The starting design is a nanobody of 124 residues, directed at a zinc finger CGNR domain-containing protein from Actinomycetes. It settles into no reliable position on that target, so it begins without a defined interface. Nothing here comes from a binding experiment: every structure and outcome is computed.

Target sequence: MTGQWVDGHDGGRRLFEAGAPSLDFAATAPGGLGDTGGELLATATTLDAWLAERHPQLTITPASEGDLRDARLLREAIDRLARARADHDPLEPDDIDTVNLYAASPDIPPALDGGRRQAGAGRIRVAQALSALARDAVEVLAADDADRIRRCAADDCRTVYRDTSRTGSRRWCSMQRCGNRAKVRAHRARTRTEAS

Starting nanobody: DVQLVESGGGLVHPGGSLRLSCAASGRNFRIFNFGWFRQAPGKDREFVAAIRGDEGTTYYADSVQGRFTISRDNDKNSVYLQMNSLKPEDTAVYYCAAGYIYHTGTRPEDYNYWGRGTQVTVSS

Backbone model:
């Protein structure tokens, strides 16, 4: 599953998607999805919650403070690389090395259902989830369609997304979140100008 | 995932007290904020109280501050709302909700799972 479920303005739920799991991860940083533009992964327990939502069939060993530090380092590297790709800038070698380091560790192996006994079945470590995110970032950043990696058009949003639409015309990381805010602000500015 | 079952609603006179319970099923109780919301007929669902899973910080709507107390019991996977000094305007269906702790927890959109509700009626 990609994306993060958020509630809509009318009490409904909607899925937020940045277009890839690694970009959804980057969106947890300040200036992204946070309620006040703050840090969504503020503690090891918030990292546990974020990972648990994305792996509902797995038990993830609770994150240590070191795991949280690793998660934030990887996230910042992915965010900088995705931003450089969106700007058509060269990718920083140190950030590439960071992503490749985490991608090299074991990720989440595929498994068949219906087995009888397996030590540690359905259990993973945080490092395995981080490796999966890093490997997704490698695929996203290396793809031939990298020109679909873009900055959100909203001036108060720092999210980078991948436009997966057929026409390539997506301007915001989410219409329901950032597009509507931008349209509401533009409407209010026009009504103030017309009243003068 | 998480299933929530409220209980403890009923009829009470103004100035009285009730204690609502919310039994939560599932694992990893600490990764969820829990909240109580209420909805009176013809009105929108409104925030009442929340308790955070990570540090236990509590939040209350202004209308209930000082009268209501939210608490949680991790051993019983239960969340409680102690309601004192009840007023007729507290009459509503009360809903228990659970949301991942990476949200603040004071808005309905911060919550992923909802109970079916329990009726509270404050009447003379």
């Amino acid at each position: 599953m990609t994306g993060q479920w958020v509630d809509g303005h009318d009490g409904g739920r909607r899925l937020f998607e940045a277009g890839a799991p690694s970009l959804d991860f980057a969106a947890t940083a300040p200036g992204g999805l946070g309620d006040t533009g703050g840090e969504l992964l503020a503690t090891a327990t918030t990292l546990d919650a974020w990972l648990a939502e994305r792996h509902p069939q797995l038990t993830i060993t609770p994150a240590s403070e070191g795991d949280l530090r690793d998660a934030r380092l990887l996230r910042e590297a992915i965010d900088r690389l995705a931003r450089a790709r969106a700007d058509h800038d060269p990718l920083e070698p140190d950030d590439i090395d960071t992503v490749n380091l985490y991608a090299a560790s074991p990720d989440i192996p595929p498994a068949l259902d219906g087995g009888r006994r397996q030590a540690g079945a359905g259990r993973i470590r945080v490092a395995q989830a981080l490796s999966a995110l890093a490997r997704d970032a490698v695929e996203v950043l290396a793809a031939d369609d990298a020109d679909r990696i873009r900055r959100c058009a909203a001036d108060d949003c720092r999210t980078v997304y991948r436009d997966t639409s057929r026409t390539g015309s997506r301007r915001w990381c989410s219409m329901q979140r950032c597009g509507n805010r931008a349209k509401v602000r533009a409407h209010r500015a026009r009504t103030r100008t017309e009243a003068s | 995932d998480v299933q929530l079952v409220e209980s403890g609603g009923g009829l009470v006179h103004p100035g009285g007290s009730l204690r609502l319970s919310c039994a939560a099923s599932g694992r990893n109780f600490r990764i969820f904020n829990f909240g109580w919301f209420r909805q009176a007929p013809g009105k929108d669902r409104e925030f009442v109280a929340a308790i955070r899973g990570d540090e236990g910080t509590t939040y209350y709507a202004d209308s209930v501050q000082g009268r209501f107390t939210i608490s949680r019991d991790n051993d019983k996977n239960s969340v409680y709302l102690q309601m004192n000094s009840l007023k007729p305007e507290d009459t509503a269906v009360y809903y228990c909700a659970a949301g991942y702790i990476y949200h603040t927890g004071t808005r309905p959109e911060d919550y992923n799972y909802w109970g079916r509700g329990t009726q509270v009626t404050v009447s003379s």

Numbering runs sequentially along each chain, without an antibody scheme. Every change is made to the nanobody, and each variant is built on and compared with the current lead, initially the starting design.

Q: Is Y100→G, in CDR3, predicted to impair binding?

A: Yes, predicted binding is impaired. Glycine removes an aromatic ring and frees the backbone, which may loosen the loop. Neither design docks reliably, so no lost contact can be blamed.

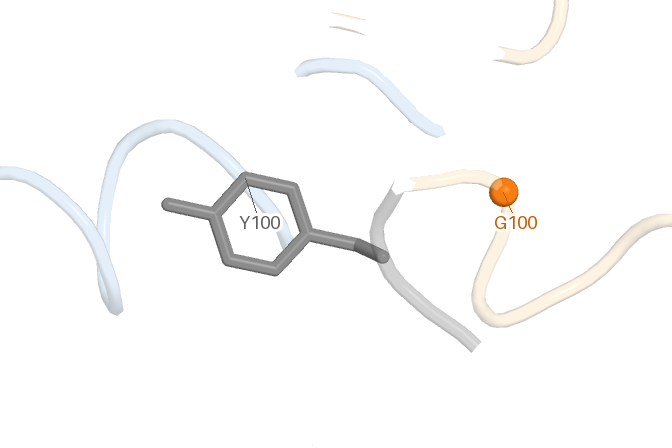
Y100→G, with the earlier binder overlaid on the new pose and no target residue in range; close-ups show old side chains in gray, new ones in orange and target residues in blue. Throughout, dashed lines are the polar contacts of just the one model drawn; the discussion ignores those that don't recur across predictions.

Q: Is Y100→R computed to be favourable or unfavourable?

A: Neither; it looks neutral. Arginine keeps some of the bulk that glycine lacks, perhaps explaining the difference, but the placement remains uncertain. The lead keeps Y100.

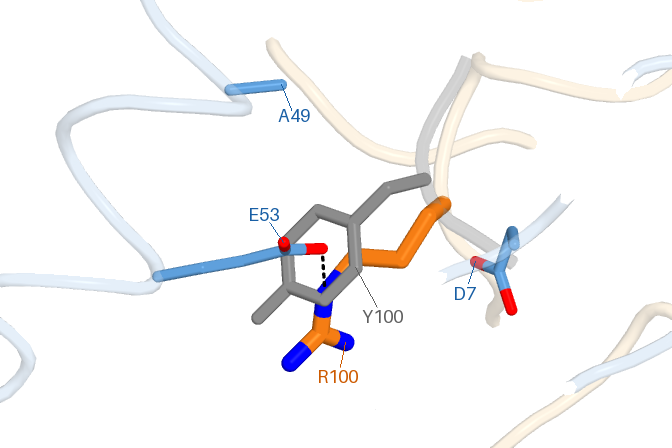
Y100→R, shown with target D7, A49 and E53.

Q: Are R30→T in CDR1, with I101→Y and E109→T in CDR3, expected to strengthen the hold on the target?

A: No, predicted binding gets weaker. Two charges disappear and an aliphatic side chain becomes aromatic, with no dependable interface to show which matters.

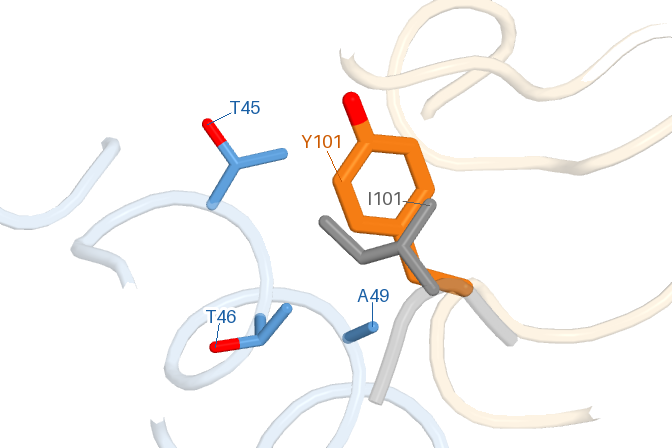
I101→Y, shown with target T45, T46 and A49.

Q: What is the predicted consequence of Y102→F with Y111→K, both in CDR3?

A: Decline. One tyrosine loses its hydroxyl and the other trades its ring for a positive charge. The nanobody still finds no settled site, leaving the cause open.

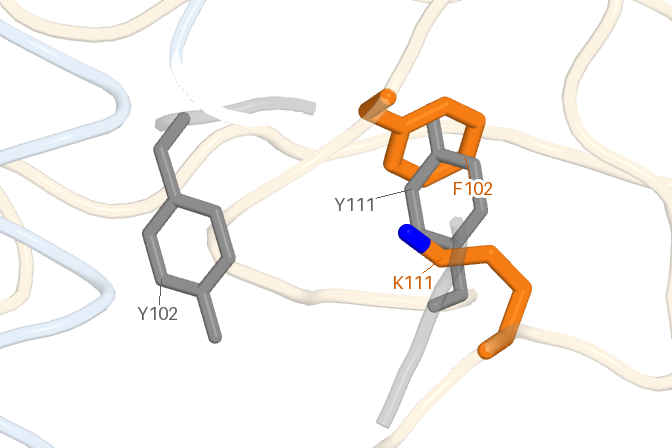
Y102→F and Y111→K, with the earlier binder overlaid on the new pose and no target residue in range.

Q: Do the CDR3 changes Y100→V and P108→G impair modelled binding?

A: Yes, it suffers. Valine shortens position 100, and glycine lifts proline's restraint on the backbone. Either might unsettle the loop, though there are no trustworthy contacts to check.

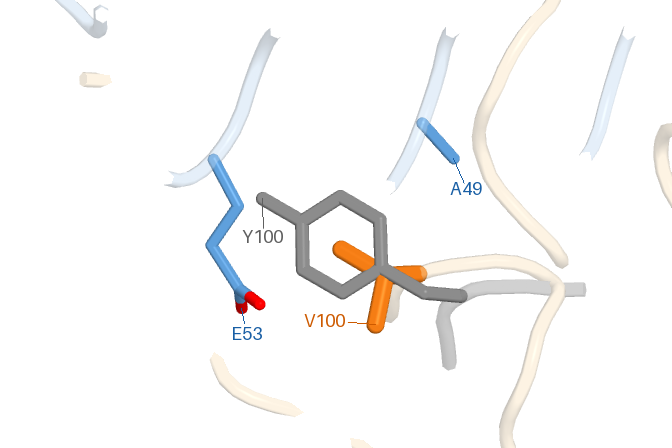
Y100→V, shown with target A49 and E53.

Q: State whether E109→D, in CDR3, is predicted to be favourable or unfavourable.

A: Neither. The acid shortens by one carbon and keeps its charge, and docking stays unresolved. E109 is retained.

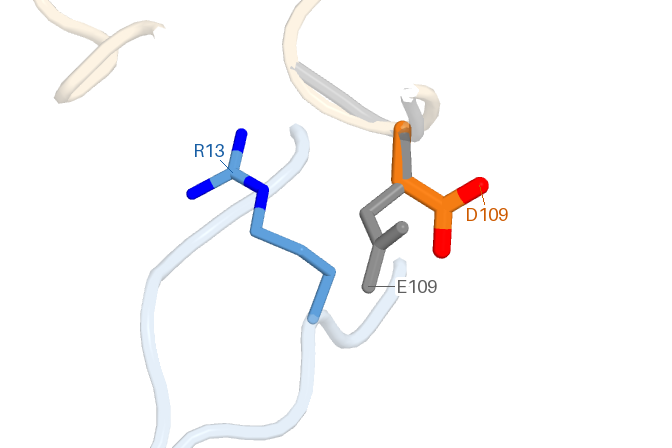
E109→D, shown with target R13, the earlier binder overlaid on the new pose.

Q: Does R30→N in CDR1, with I101→H in CDR3, strengthen predicted binding?

A: No, it weakens. This is another decline with R30 and I101 replaced together, but without a credible pose their effects cannot be separated.

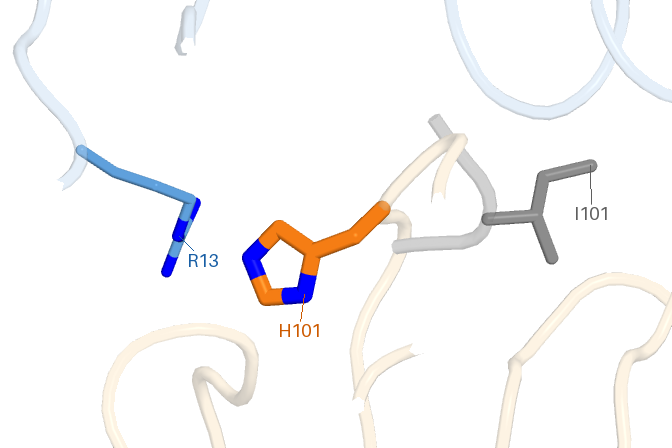
I101→H, shown with target R13, the earlier binder overlaid on the new pose.

Q: Describe the computed binding consequence of R107→E, in CDR3.

A: None. Reversing the charge makes little difference in a design that has no established place on the target. The lead keeps R107.

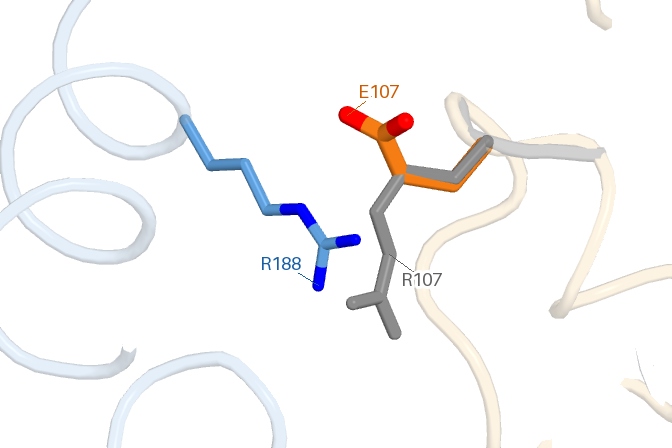
R107→E, shown with target R188, the earlier binder overlaid on the new pose.

Q: Is D54→Y in CDR2, with Y102→D in CDR3, expected to impair binding?

A: Yes, predicted binding is impaired. An acid and an aromatic ring effectively swap loops. No clear interface emerges to explain the loss.

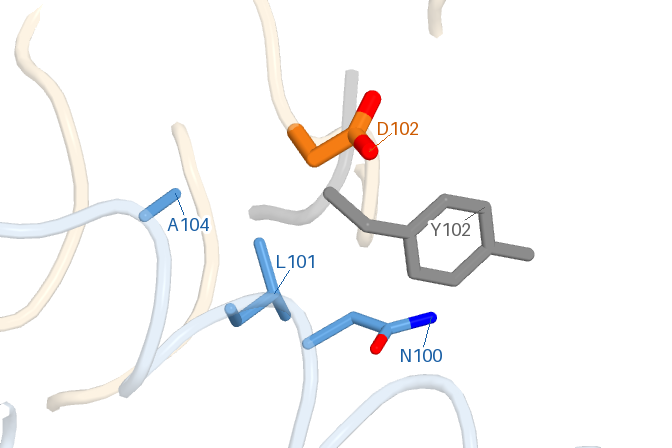
Y102→D, shown with target N100, L101 and A104, the earlier binder overlaid on the new pose.

Q: Are Y102→K, D110→T and N112→W, all in CDR3, favourable or unfavourable for predicted binding?

A: Unfavourable. The loop becomes more positive, losing a ring at 102 and gaining one at 112. Its placement is too uncertain to supply a reason.

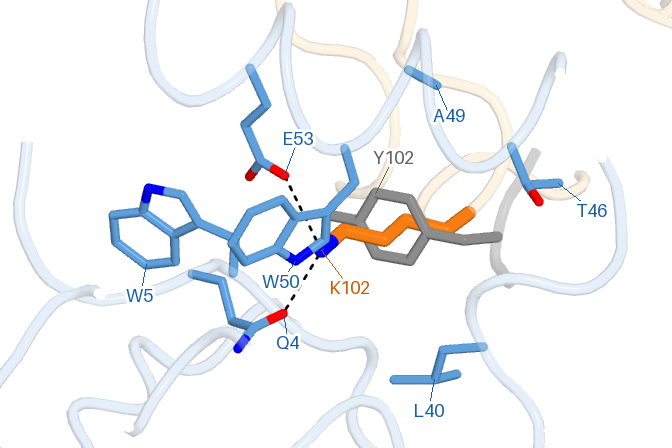
Y102→K, shown with target residues including L40, T46, A49, W50 and E53.

Q: Do I31→K in CDR1 and D54→E in CDR2 strengthen the modelled hold?

A: No, it gets weaker. A hydrophobic residue becomes charged and an acid grows longer, but with no stable docking, neither can be singled out. The starting design remains the current lead.

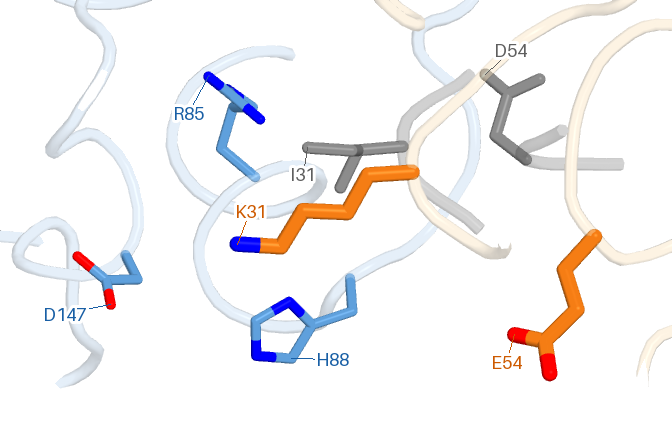
I31→K and D54→E, shown with target R85, H88 and D147, the earlier binder overlaid on the new pose.

Q: What does D110→W, in CDR3, do to predicted binding?

A: Improvement, and a large one. Where the aspartate design had no defined site, the nanobody now docks with W110 lying against target W5, V6, D7, G12 and R13, in the strands near the N-terminus. A broad indole ring can cover this surface, including backbone left accessible by glycine, whereas aspartate offers little nonpolar area and could be repelled by target D7. This lone change appears to anchor the loop, and the variant becomes the current lead.

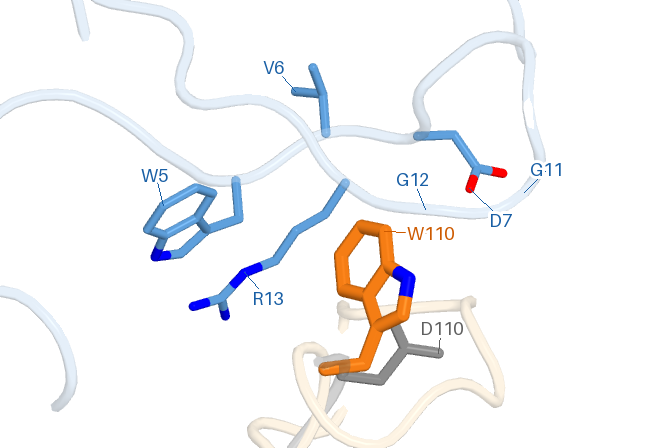
D110→W, shown with target W5, V6, D7, G11, G12 and R13, the earlier binder overlaid on the new pose.

Q: Is R52→P in CDR2, with R107→G and W110→N in CDR3, predicted to impair binding?

A: Yes, predicted binding is impaired. N110 only grazes target R13, where tryptophan spread across the strands. G107 gives up arginine's hydrogen bond to the target D10 backbone and its contact with G11. Binder position 52 has no lasting contact either way.

The nanobody shifts, its Y102 leaving target T46 and its N112 gaining a hydrogen bond to target E53. Losing the strand contacts is a plausible cause, although proline could also distort CDR2. The current lead stands.

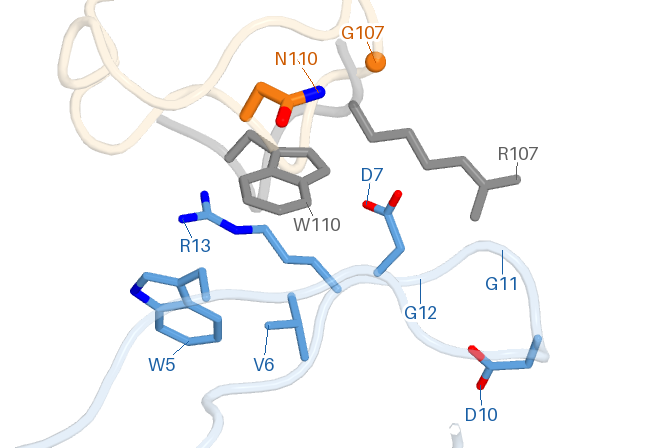
W110→N and R107→G, shown with target W5, V6, D7, D10, G11, G12 and R13.

Q: State whether Y102→T, R107→K and N112→D, all in CDR3, are together computed to be favourable or unfavourable.

A: Favourable. K107 keeps arginine's contacts with the target D10 backbone and G11, and adds a salt bridge to D10. N112 only brushed target E53, whereas D112 forms a salt bridge with R13, albeit close to the like charge of E53.

Position 102 gives ground. Tyrosine nestled against target L40, T46, A49 and W50 and hydrogen-bonded to E53 and R54, while threonine reaches only T46. Binder I101 meanwhile picks up target A49. The new charge pairs may outweigh the lost ring, though no change is tested alone. All three pass into the current lead.

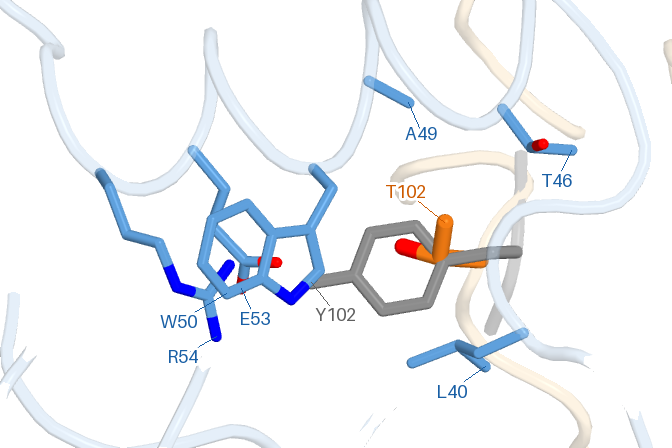
Y102→T, shown with target L40, T46, A49, W50, E53 and R54.

Q: Are T102→I, T104→Q and G105→Y, all in CDR3, expected to strengthen binding?

A: No, predicted binding gets much weaker, and the defined pose is lost. In the current lead, T102 rests on target T46, while T104 and G105 just skim target D7 and G11. All three replacements are larger, so crowding is possible, and the loop may need glycine's flexibility at 105. The variant is dropped.

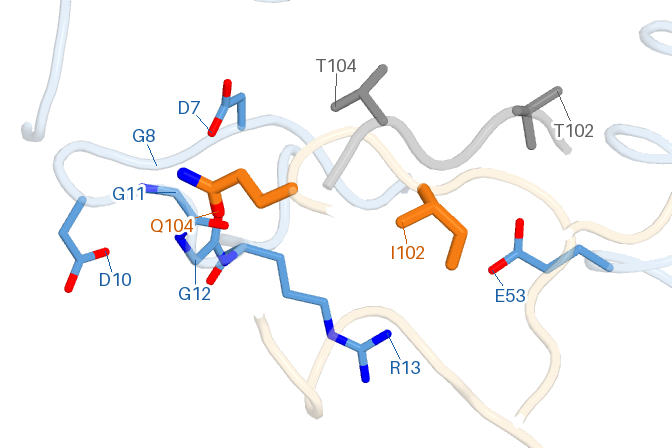
T102→I and T104→Q, with the variant overlaid on the earlier pose beside target D7, G8, D10, G11, G12, R13 and E53.

Q: Give a verdict on the predicted effect of R27→I in CDR1, with Y100→M and I101→S in CDR3.

A: Decline, a steep one, leaving no reliable docking. In the current lead, R27 hydrogen-bonds to the backbone of target L58. Y100 lies along the target helix at A49, A52 and E53, and I101 at T45, T46 and A49. Isoleucine's side chain cannot donate that bond, methionine has no flat ring, and serine is small and polar. Together they probably undo the grip on the helix, and the lead keeps its residues.

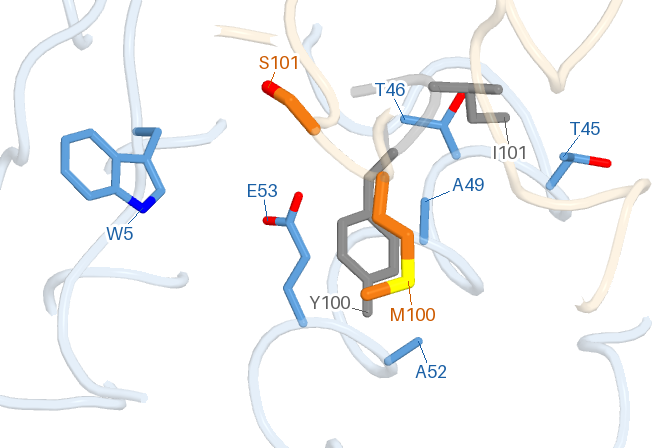
Y100→M and I101→S, shown with target W5, T45, T46, A49, A52 and E53.

Q: Does D54→E in CDR2, with T102→Y in CDR3, impair modelled binding?

A: No, it improves predicted binding. D54 had no persistent partner, but the longer E54 touches and hydrogen-bonds to target T43 and T45, whose hydroxyls suit a carboxylate. Restored Y102 extends beyond target T46 to L40, A49 and W50 and regains its hydrogen bonds to E53 and R54, while binder I101 loses A49.

Both changes add contacts, so the credit cannot be divided. D54→E earlier accompanied a decline, but alongside I31→K and in an undocked design. This time both changes are kept.

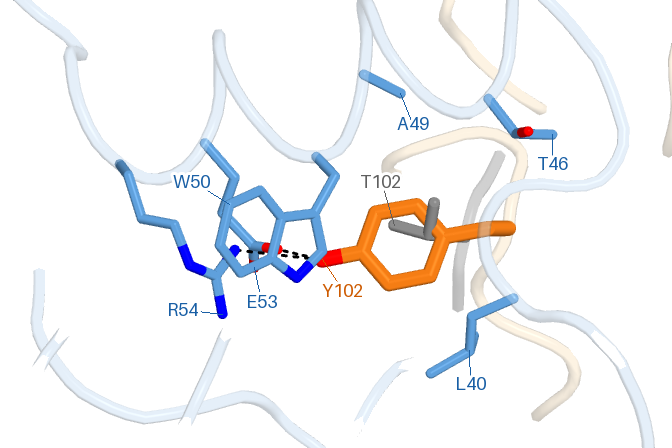
T102→Y, shown with target L40, T46, A49, W50, E53 and R54.

That last variant is the best overall, with a confidently modelled interface and far better predicted binding than the start. Its net changes are D54→E, R107→K, D110→W and N112→D.

Final nanobody: DVQLVESGGGLVHPGGSLRLSCAASGRNFRIFNFGWFRQAPGKDREFVAAIRGEEGTTYYADSVQGRFTISRDNDKNSVYLQMNSLKPEDTAVYYCAAGYIYHTGTKPEWYDYWGRGTQVTVSS

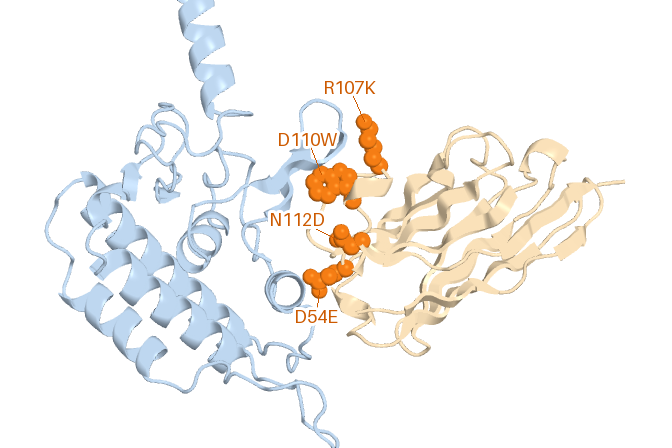
The whole final complex, with the target pale blue, the binder pale orange and side chains that differ from the start as orange spheres.

For this target, the predictions favour a CDR3 that spans the N-terminal strands and the nearby helix. The clearest preference is a broad aromatic at binder position 110, where tryptophan covers target W5, V6, D7, G12 and R13 and hydrogen-bonds to the G11 and G12 backbone. Beside it, binder E109 makes backbone hydrogen bonds with target R13. A positive side chain at 107 complements target D10, and an acid at 112 pairs with R13, despite the nearness of E53.

Along the helix, the predictions favour nonpolar surface from binder I31, Y100 and I101, with a tyrosine at 102 supplying both packing and hydrogen bonds. Polar support comes from binder H103 to target E53, R27 to the A52 backbone, and E54 to T43 and T45.

The things to avoid are small polar residues at 110, added bulk at 104 and 105, and stripping the helix contacts at 100 and 101. Most of these warnings rest on combined changes, so they are less certain than the computed benefit of W110.